# Substitutions in a minibinder against a fungal redoxin

The binder covered a surface built from two helical segments, nearby strands and a long loop near the C-terminus of its target, a redoxin domain-containing protein from leotiomyceta.

Target sequence: MVKVGDNIPSIELQEKEPGNNVDLSKELGSGLIIGVPAAFSPTCSDSHIPGYVSHPKIKNAGKVFVVSVNDPFVMNAWGKSLDQDKSSGVRFLADPAGKFTRALDLEFDAAPLLGTNRSKRYAIVVENGKVKSVHVEPDNIGVSVSAADKVLG

Starting 70-residue minibinder: SDDEALRFFERRYEQMQRRGGSESGYDEIIHMLRIKARRADGGNSRRFRRMERKFERARRRYRRRERRRR

Folding the sequences together gives this model.
């Protein structure tokens, strides 16, 4: 499992559409990576990600990325549904093959309910291009240690 | 399949007992179990309802522990 001091995996994620690639190891000096089990799911959409999008400290958190094992069309639509005017600066990225999530060792078998492996819920604080803190939900899916208030204060 | 879904929920139950859970994690699982029980045929419906009750009891225990921490 990813730990403090690790480098961010150099694995391309997709933004808006296939072929529009983002490599977080190149994007993040300082900021946040927030992983969720599924775009548009109730907990992700009602609580977890709105907590970050509306958080008073979000604009001072560096670059903020939400990652899910979904396709980029879904992630783009989901991001628009949560942050219509894009005022938070939060970017929504797809990990459609799960490669980035698997490189962090934050994947779990959700196939019986969601058809494939998915990401555990987590937040990773990045500083100086390295993992500063890791907040992984102990039950994979709930919102507790990875909540915006716990991570941003 | 319903058997696969039941094994998934059992694994989540075991994990949450060992590692802890969250209010929203219990709520989401219980909600999914209610849907599965409503949609399943008789035998599997009873299996899902039994699992749901197991999670409801665990959520009550979780809630009691959280109140003591405050």
């Amino acid at each position: 499992m990813v730990k403090v001091g690790d480098n961010i995996p150099s694995i391309e994620l997709q933004e808006k559409e296939p072929g529009n690639n983002v490599d977080l190891s190149k994007e993040l000096g300082s900021g946040l990576i927030i992983g969720v089990p599924a775009a548009f799911s109730p907990t992700c959409s009602d609580s977890h990600i709105p907590g970050y999008v509306s958080h008073p400290k979000i604009k001072n958190a560096g670059k903020v990325f939400v990652v899910s094992v979904n396709d980029p069309f879904v992630m783009n639509a989901w991001g628009k549904s949560l942050d219509q005017d894009k005022s938070s600066g939060v970017r929504f990225l797809a990990d459609p093959a799960g490669k980035f999530t698997r490189a962090l060792d934050l994947e779990f078998d959700a196939a019986p309910l969601l058809g494939t492996n998915r990401s555990k819920r987590y937040a990773i604080v990045v500083e100086n291009g390295k993992v500063k803190s890791v907040h992984v939900e102990p039950d994979n899916i709930g919102v507790s240690v990875s909540a915006a208030d716990k991570v941003l204060g | 399949s319903d058997d696969e879904a039941l094994r998934f929920f059992e694994r989540r139950y075991e994990q949450m007992q060992r590692r802890g859970g969250s209010e929203s994690g219990y709520d989401e699982i219980i909600h999914m179990l209610r849907i599965k029980a409503r949609r399943a045929d008789g035998g599997n419906s009873r299996r899902f309802r039994r699992m749901e009750r197991k999670f409801e009891r665990a959520r009550r225990r979780y809630r009691r522990r959280e109140r003591r921490r405050r």

All structures and outcomes here were computed rather than measured. Each variant was compared with the template, the best design up to that point.

## E4F and G20L

Binder Glu4, in helix 1, lay against target Pro112, while loop residue Gly20 grazed target Pro138 and Asp139. With E4F and G20L, the variant ranked far lower and had no reliable placement. Leucine may have restricted a turn that needed glycine, though the added aromatic ring could also have been responsible.

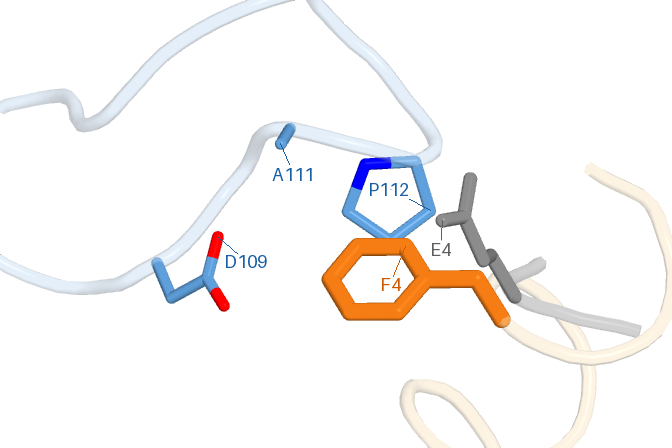
E4F near target Asp109, Ala111 and Pro112, with the old side chain gray, the new one orange and target residues blue. Throughout, dashed lines are the polar contacts of just the one model drawn; the text follows the consensus of the predictions, so the two can differ.

## A5L and F9L

In binder helix 1, Ala5 brushed target Pro112 and Leu113, and Phe9 rested on Leu113. Making both leucine was predicted to be very harmful. No dependable complex emerged, so hydrophobic character alone apparently did not suffice here.

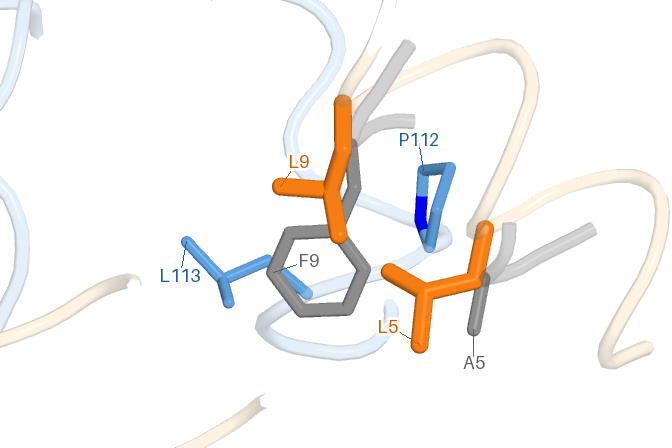
A5L and F9L beside target Pro112 and Leu113.

## A5I and F9S

The same binder pair, facing target Pro112 and Leu113, became isoleucine and serine. The modelled interface deteriorated sharply, leaving the binding mode uncertain. Small, polar serine probably could not cover Leu113 as the ring had.

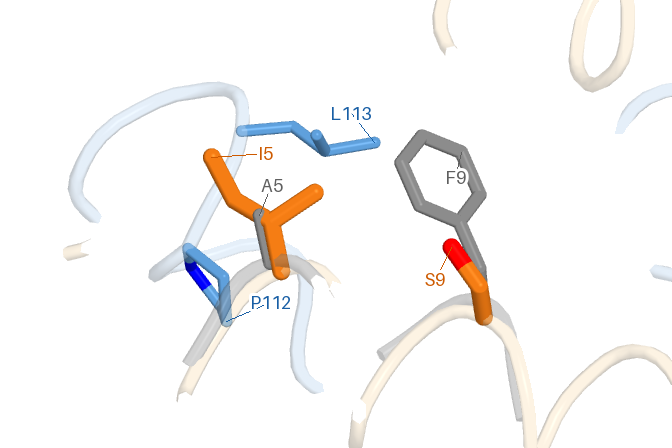
A5I and F9S with target Pro112 and Leu113.

## M16V and M32P

Binder Met16 leaned on target Asp139, and Met32, in helix 2, on target Leu113. M16V with M32P was computed to be highly unfavorable, without a trustworthy pose. Proline lacks the amide hydrogen that a helix uses, making it a natural suspect, but valine also shortened the reach toward Asp139.

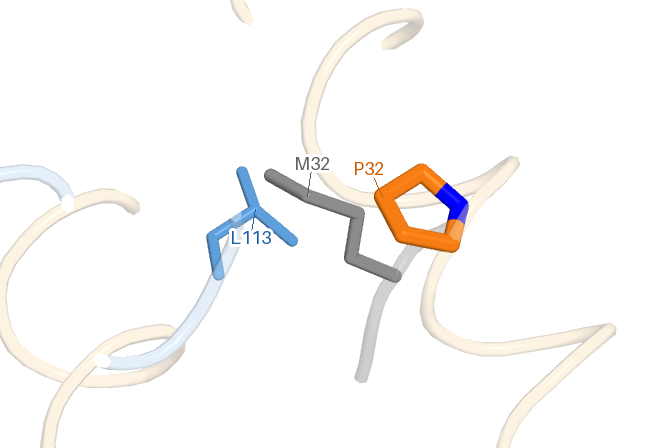
M32P next to target Leu113.

## Q15T and I29L

Binder Gln15 hydrogen-bonded to target Asn140 and the Pro138 backbone, while binder Ile29 contacted target Ile141. After Q15T and I29L, predicted affinity was much lower and the docking unclear. Threonine was probably too short to replace glutamine's bonds.

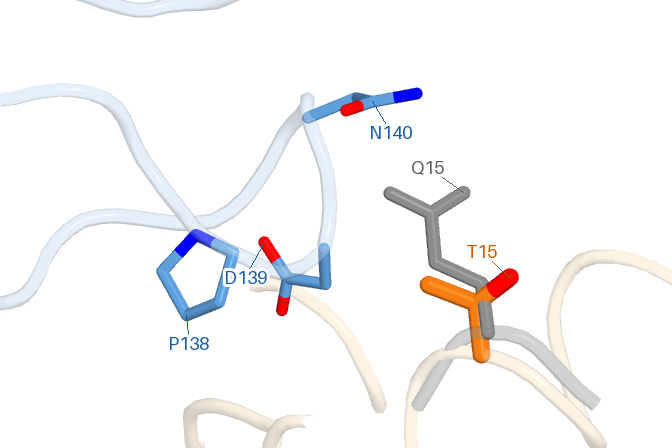
Q15T facing target Pro138, Asp139 and Asn140.

## F8Q and M16R

Binder Phe8 nestled among target Phe108, Pro112 and Leu113, and binder Met16 met target Asp139. The F8Q and M16R variant ranked far lower and could not be placed with confidence. Any attraction between arginine and Asp139 apparently failed to offset the costs, which may have included a polar amide in a greasy patch.

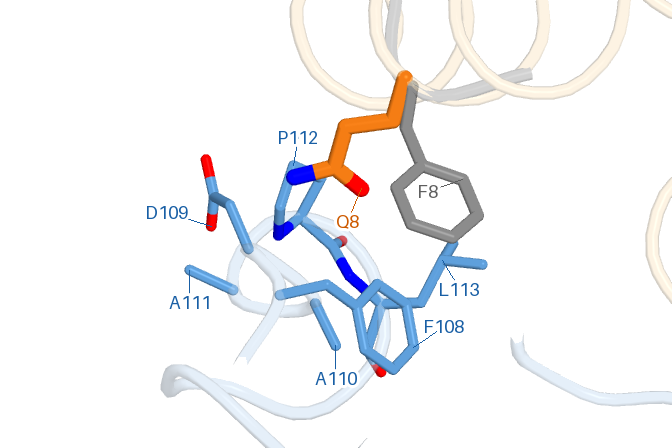
F8Q overlaid on the template's pose, with target Phe108 through Leu113.

## M16V and S22G

Both binder residues engaged target Asp139, Met16 by packing and Ser22 by backbone and side-chain hydrogen bonds. Together, M16V and S22G were predicted to be severely harmful. No credible pose remained, perhaps because glycine removed the hydroxyl and loosened the binder's loop while valine offered less reach.

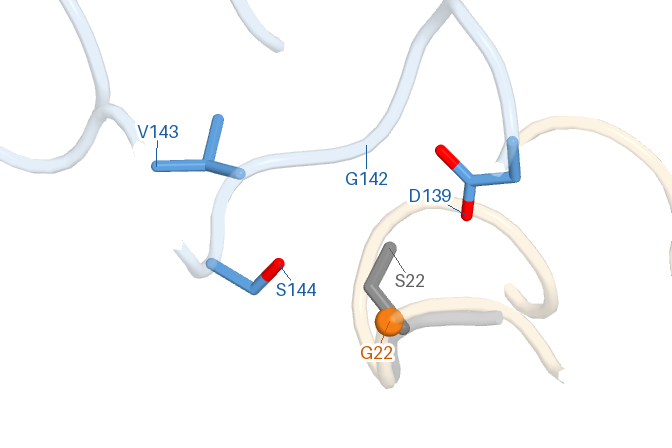
S22G overlaid on the template's pose, with target Asp139, Gly142, Val143 and Ser144.

## S24Y and E28T

From binder helix 2, Ser24 hydrogen-bonded to the target's Val143 backbone and Glu28 to target Thr43. With S24Y and E28T, the modelled interface deteriorated greatly and its geometry became unreliable. Both replacements could form hydrogen bonds, but tyrosine was likely too long and threonine too short for these partners.

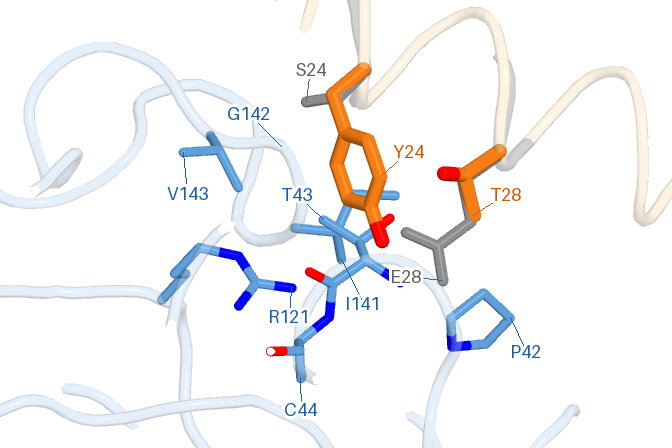
S24Y and E28T overlaid on the template's pose, near target Thr43 and Val143.

## F9V and R12E

Binder Phe9 covered target Leu113, while binder Arg12 lightly touched target Phe108, Asp109, Asp139 and Asn140. Predicted affinity was far lower with F9V and R12E, and no convincing arrangement was found. Glutamate may have been repelled by the aspartates, on top of any packing lost with the ring.

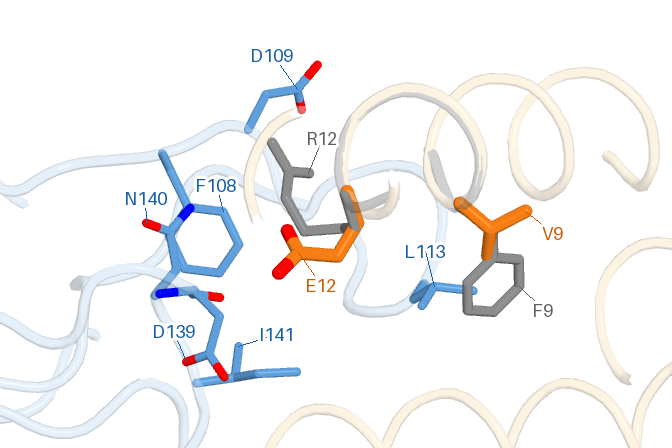
F9V and R12E overlaid on the template's pose, near target Asp109, Leu113 and Asp139.

## F8L and G21A

Binder Phe8 sat against target Phe108, Pro112 and Leu113, and Gly21 skimmed target Pro138 and Asp139 from the binder's loop. F8L with G21A was computed to be strongly unfavorable. The pose was uncertain, and either the missing flat ring or a stiffer turn could have been the cause.

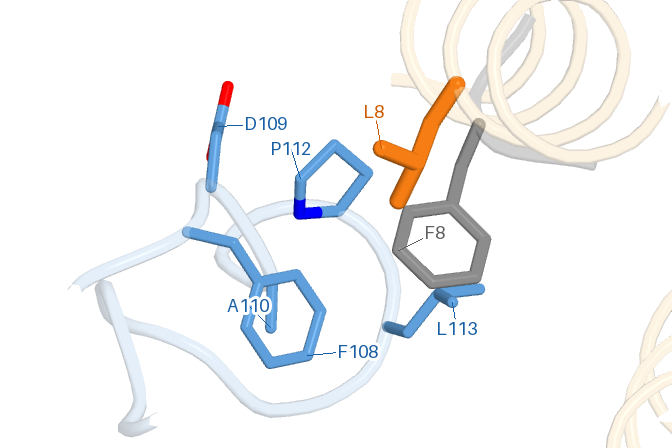
F8L among target Phe108, Asp109, Ala110, Pro112 and Leu113.

## F8H and E28A

F8H changed the binder ring at target Phe108, Pro112 and Leu113, and E28A replaced the hydrogen-bond partner of target Thr43. This variant ranked much lower, with no secure placement. Histidine kept a ring, though a smaller and more polar one, and alanine's side chain could not hydrogen-bond.

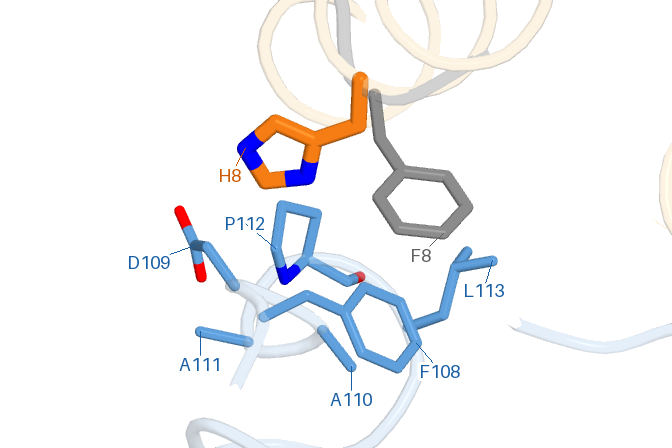
F8H overlaid on the template's pose, with target Phe108 through Leu113.

## F8G and S24D

Binder Phe8, on the same hydrophobic patch, became glycine, and Ser24, bonded to the target's Val143 backbone, became aspartate. The pair was predicted to be very harmful and gave no believable complex. Glycine presumably left the patch bare and weakened helix 1, while aspartate added charge beside the target's backbone.

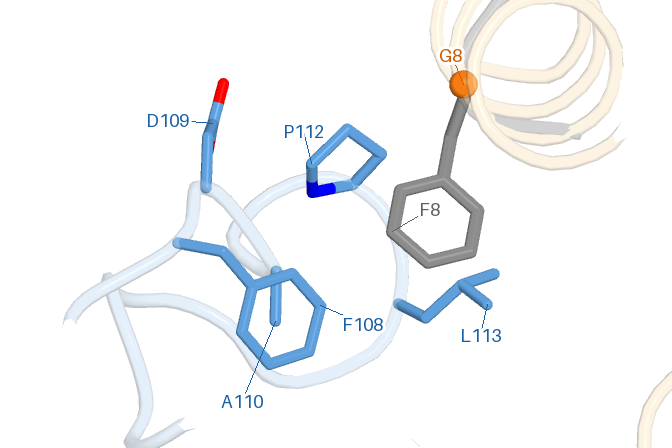
F8G overlaid on the template's pose, near target Phe108, Pro112 and Leu113.

## A5V and S22T

Binder Ala5 only grazed target Pro112 and Leu113, and binder Ser22 hydrogen-bonded to target Asp139. With A5V and S22T, the modelled interface improved, and this variant became the template in place of the starting design.

Val5 now packed against Pro112 and Leu113. Thr22 kept the bonds to Asp139 while fitting against target Pro138, Asp139, Gly142 and Ser144. Each probably filled a little spare room, though their contributions could not be separated. The earlier leucine and isoleucine at position 5 had come with the loss of binder Phe9, so they set no clear size limit.

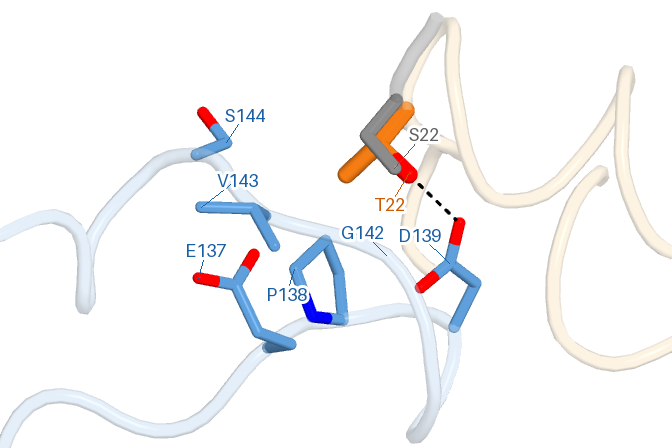
S22T against target Glu137, Pro138, Asp139, Gly142, Val143 and Ser144.

## M16K and R19W

Binder Met16 contacted target Asp139, and binder Arg19 sat near the like-charged target Lys120. M16K with R19W ranked far below the new template and lacked a dependable pose. Any relief of repulsion was apparently outweighed, perhaps by tryptophan's bulk or the loss of methionine's packing.

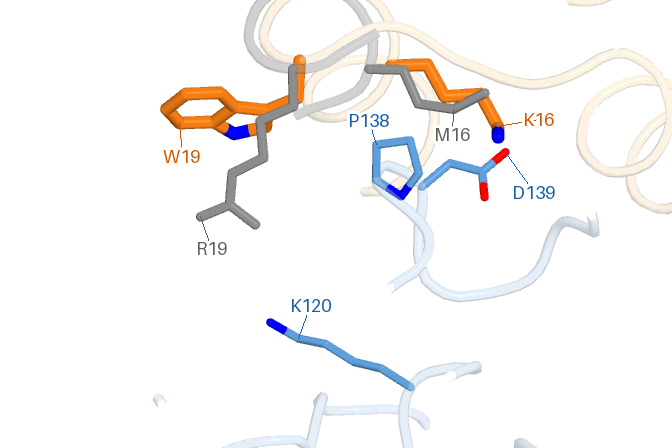
M16K and R19W near target Lys120, Pro138 and Asp139.

## E4A and I29L

Binder Glu4 rested on target Pro112, and binder Ile29 on target Ile141. Predicted affinity was higher with E4A and I29L, and both joined Val5 and Thr22 in the template.

Ala4 and Leu29 kept the same partners, so the contacts did not explain the gain. Both residues favor helices more than those they replaced, which may have helped. Leucine's acceptance here also pointed to Q15T as the likelier problem in their earlier pairing.

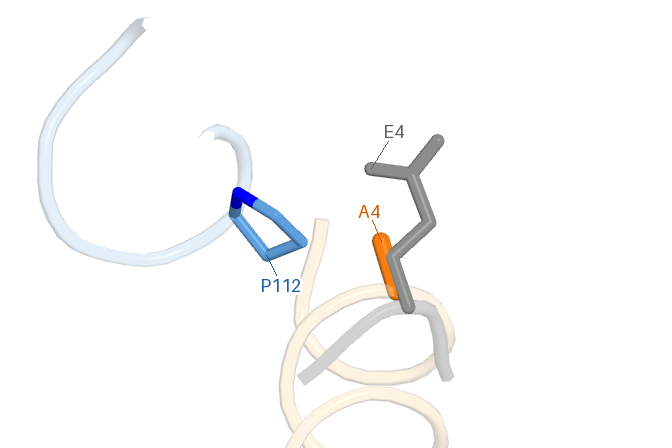
E4A beside target Pro112.

## Q15W and M32A

Binder Gln15 bonded to target Pro138 and Asn140, and binder Met32 lay on target Leu113. Introducing Q15W and M32A made the modelled interface deteriorate badly, with no clear binding mode. Tryptophan likely could not reproduce the amide's bonds, and alanine was probably too short to reach Leu113.

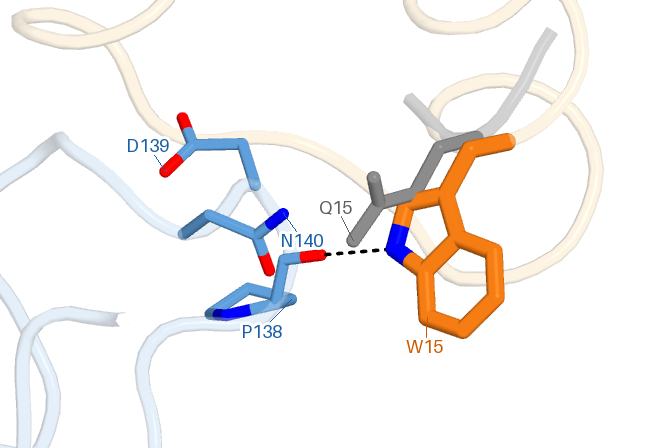
Q15W near target Pro138, Asp139 and Asn140.

## F8L and M16R

In this template, binder Phe8 spanned target Phe108, Asp109, Ala110, Pro112 and Leu113, while binder Met16 still met Asp139. F8L with M16R was computed to be highly unfavorable, and the placement was doubtful. Every replacement at either position had accompanied a large drop, suggesting that both mattered, though neither was changed alone.

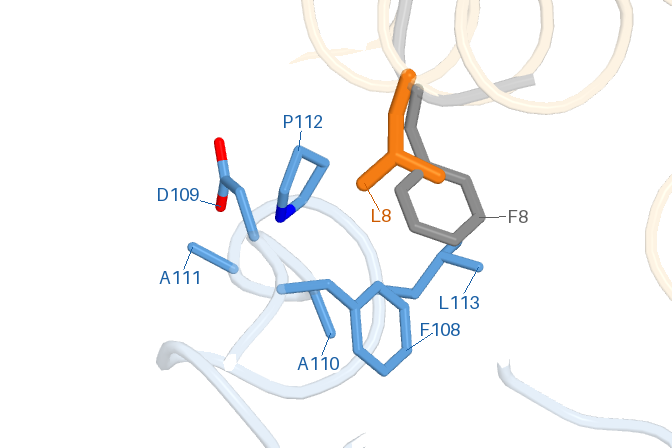
F8L overlaid on the template's pose, with target Phe108 through Leu113.

## R11E and G25Q

Binder Arg11 now formed a salt bridge with target Asp109, and Gly25, in binder helix 2, lightly touched target Asp139, Ile141 and Gly142. R11E and G25Q together were predicted to be severely harmful, yielding no reliable pose. The charge reversal likely turned attraction into repulsion, and glutamine may have crowded the target's loop.

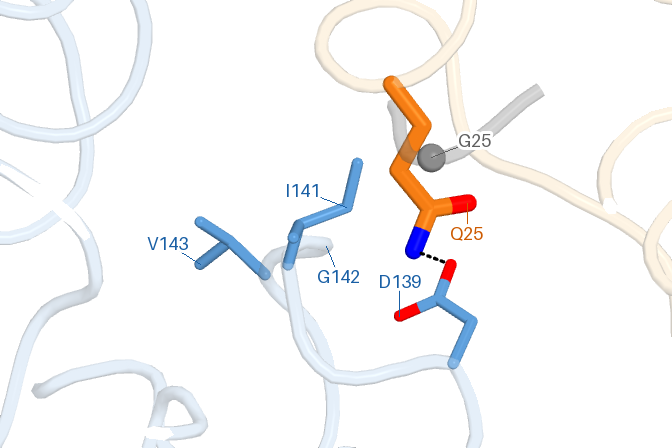
G25Q near target Asp139, Ile141, Gly142 and Val143.

## S24G and E28D

Binder Ser24 hydrogen-bonded to the target's Val143 backbone, and binder Glu28 to target Thr43. With S24G and E28D, the variant ranked far lower.

Asp28 still bonded to Thr43, but Gly24 lost the Val143 bond and merely brushed target Gly142. Binder Val5 and Phe9 also lost their packing against target Leu113. Shortening these helix 2 side chains may have shifted the whole binder.

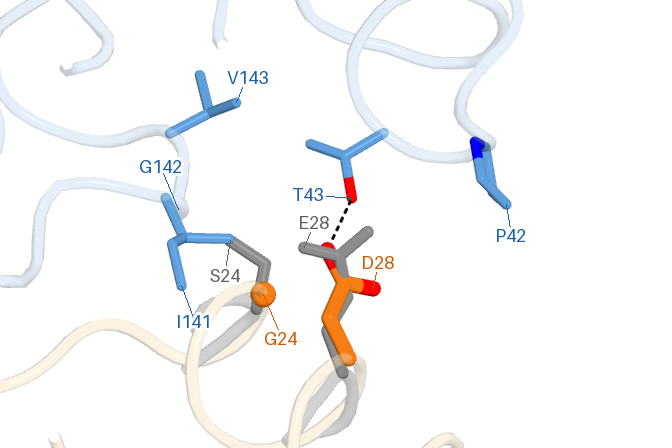
S24G and E28D with target Pro42, Thr43, Ile141, Gly142 and Val143.

## The final design

The best design carried E4A, A5V, S22T and I29L. It ranked far higher than the start, and its interface was predicted with confidence.

Final sequence: SDDAVLRFFERRYEQMQRRGGTESGYDELIHMLRIKARRADGGNSRRFRRMERKFERARRRYRRRERRRR

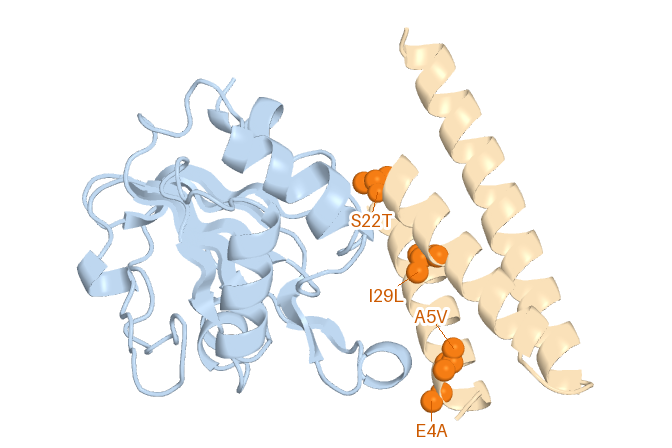
The final complex, with the target pale blue, the binder pale orange and side chains differing from the start as orange spheres.

## What the predictions favored

Because substitutions came in pairs, these preferences were inferences. At target Phe108, Pro112 and Leu113, the predictions favored hydrophobic cover: phenylalanine at binder positions 8 and 9, methionine at 32, and compact alanine and valine at 4 and 5. Binder Arg11 supplied a positive partner for target Asp109.

Along the target's loop, they favored polar side chains of the right length: binder Gln15 for Pro138 and Asn140, Thr22 for Asp139, and Ser24 for the Val143 backbone. Binder Met16 and Leu29 added packing against Asp139 and Ile141, while Glu28 reached target Thr43.

The changes to avoid, by these predictions, were replacing either binder phenylalanine or Met16, shortening hydrogen-bonding side chains, placing acids near the target's aspartates, enlarging binder glycines 20, 21 and 25, and putting proline in helix 2. The predicted gains came from modest substitutions that preserved existing contacts.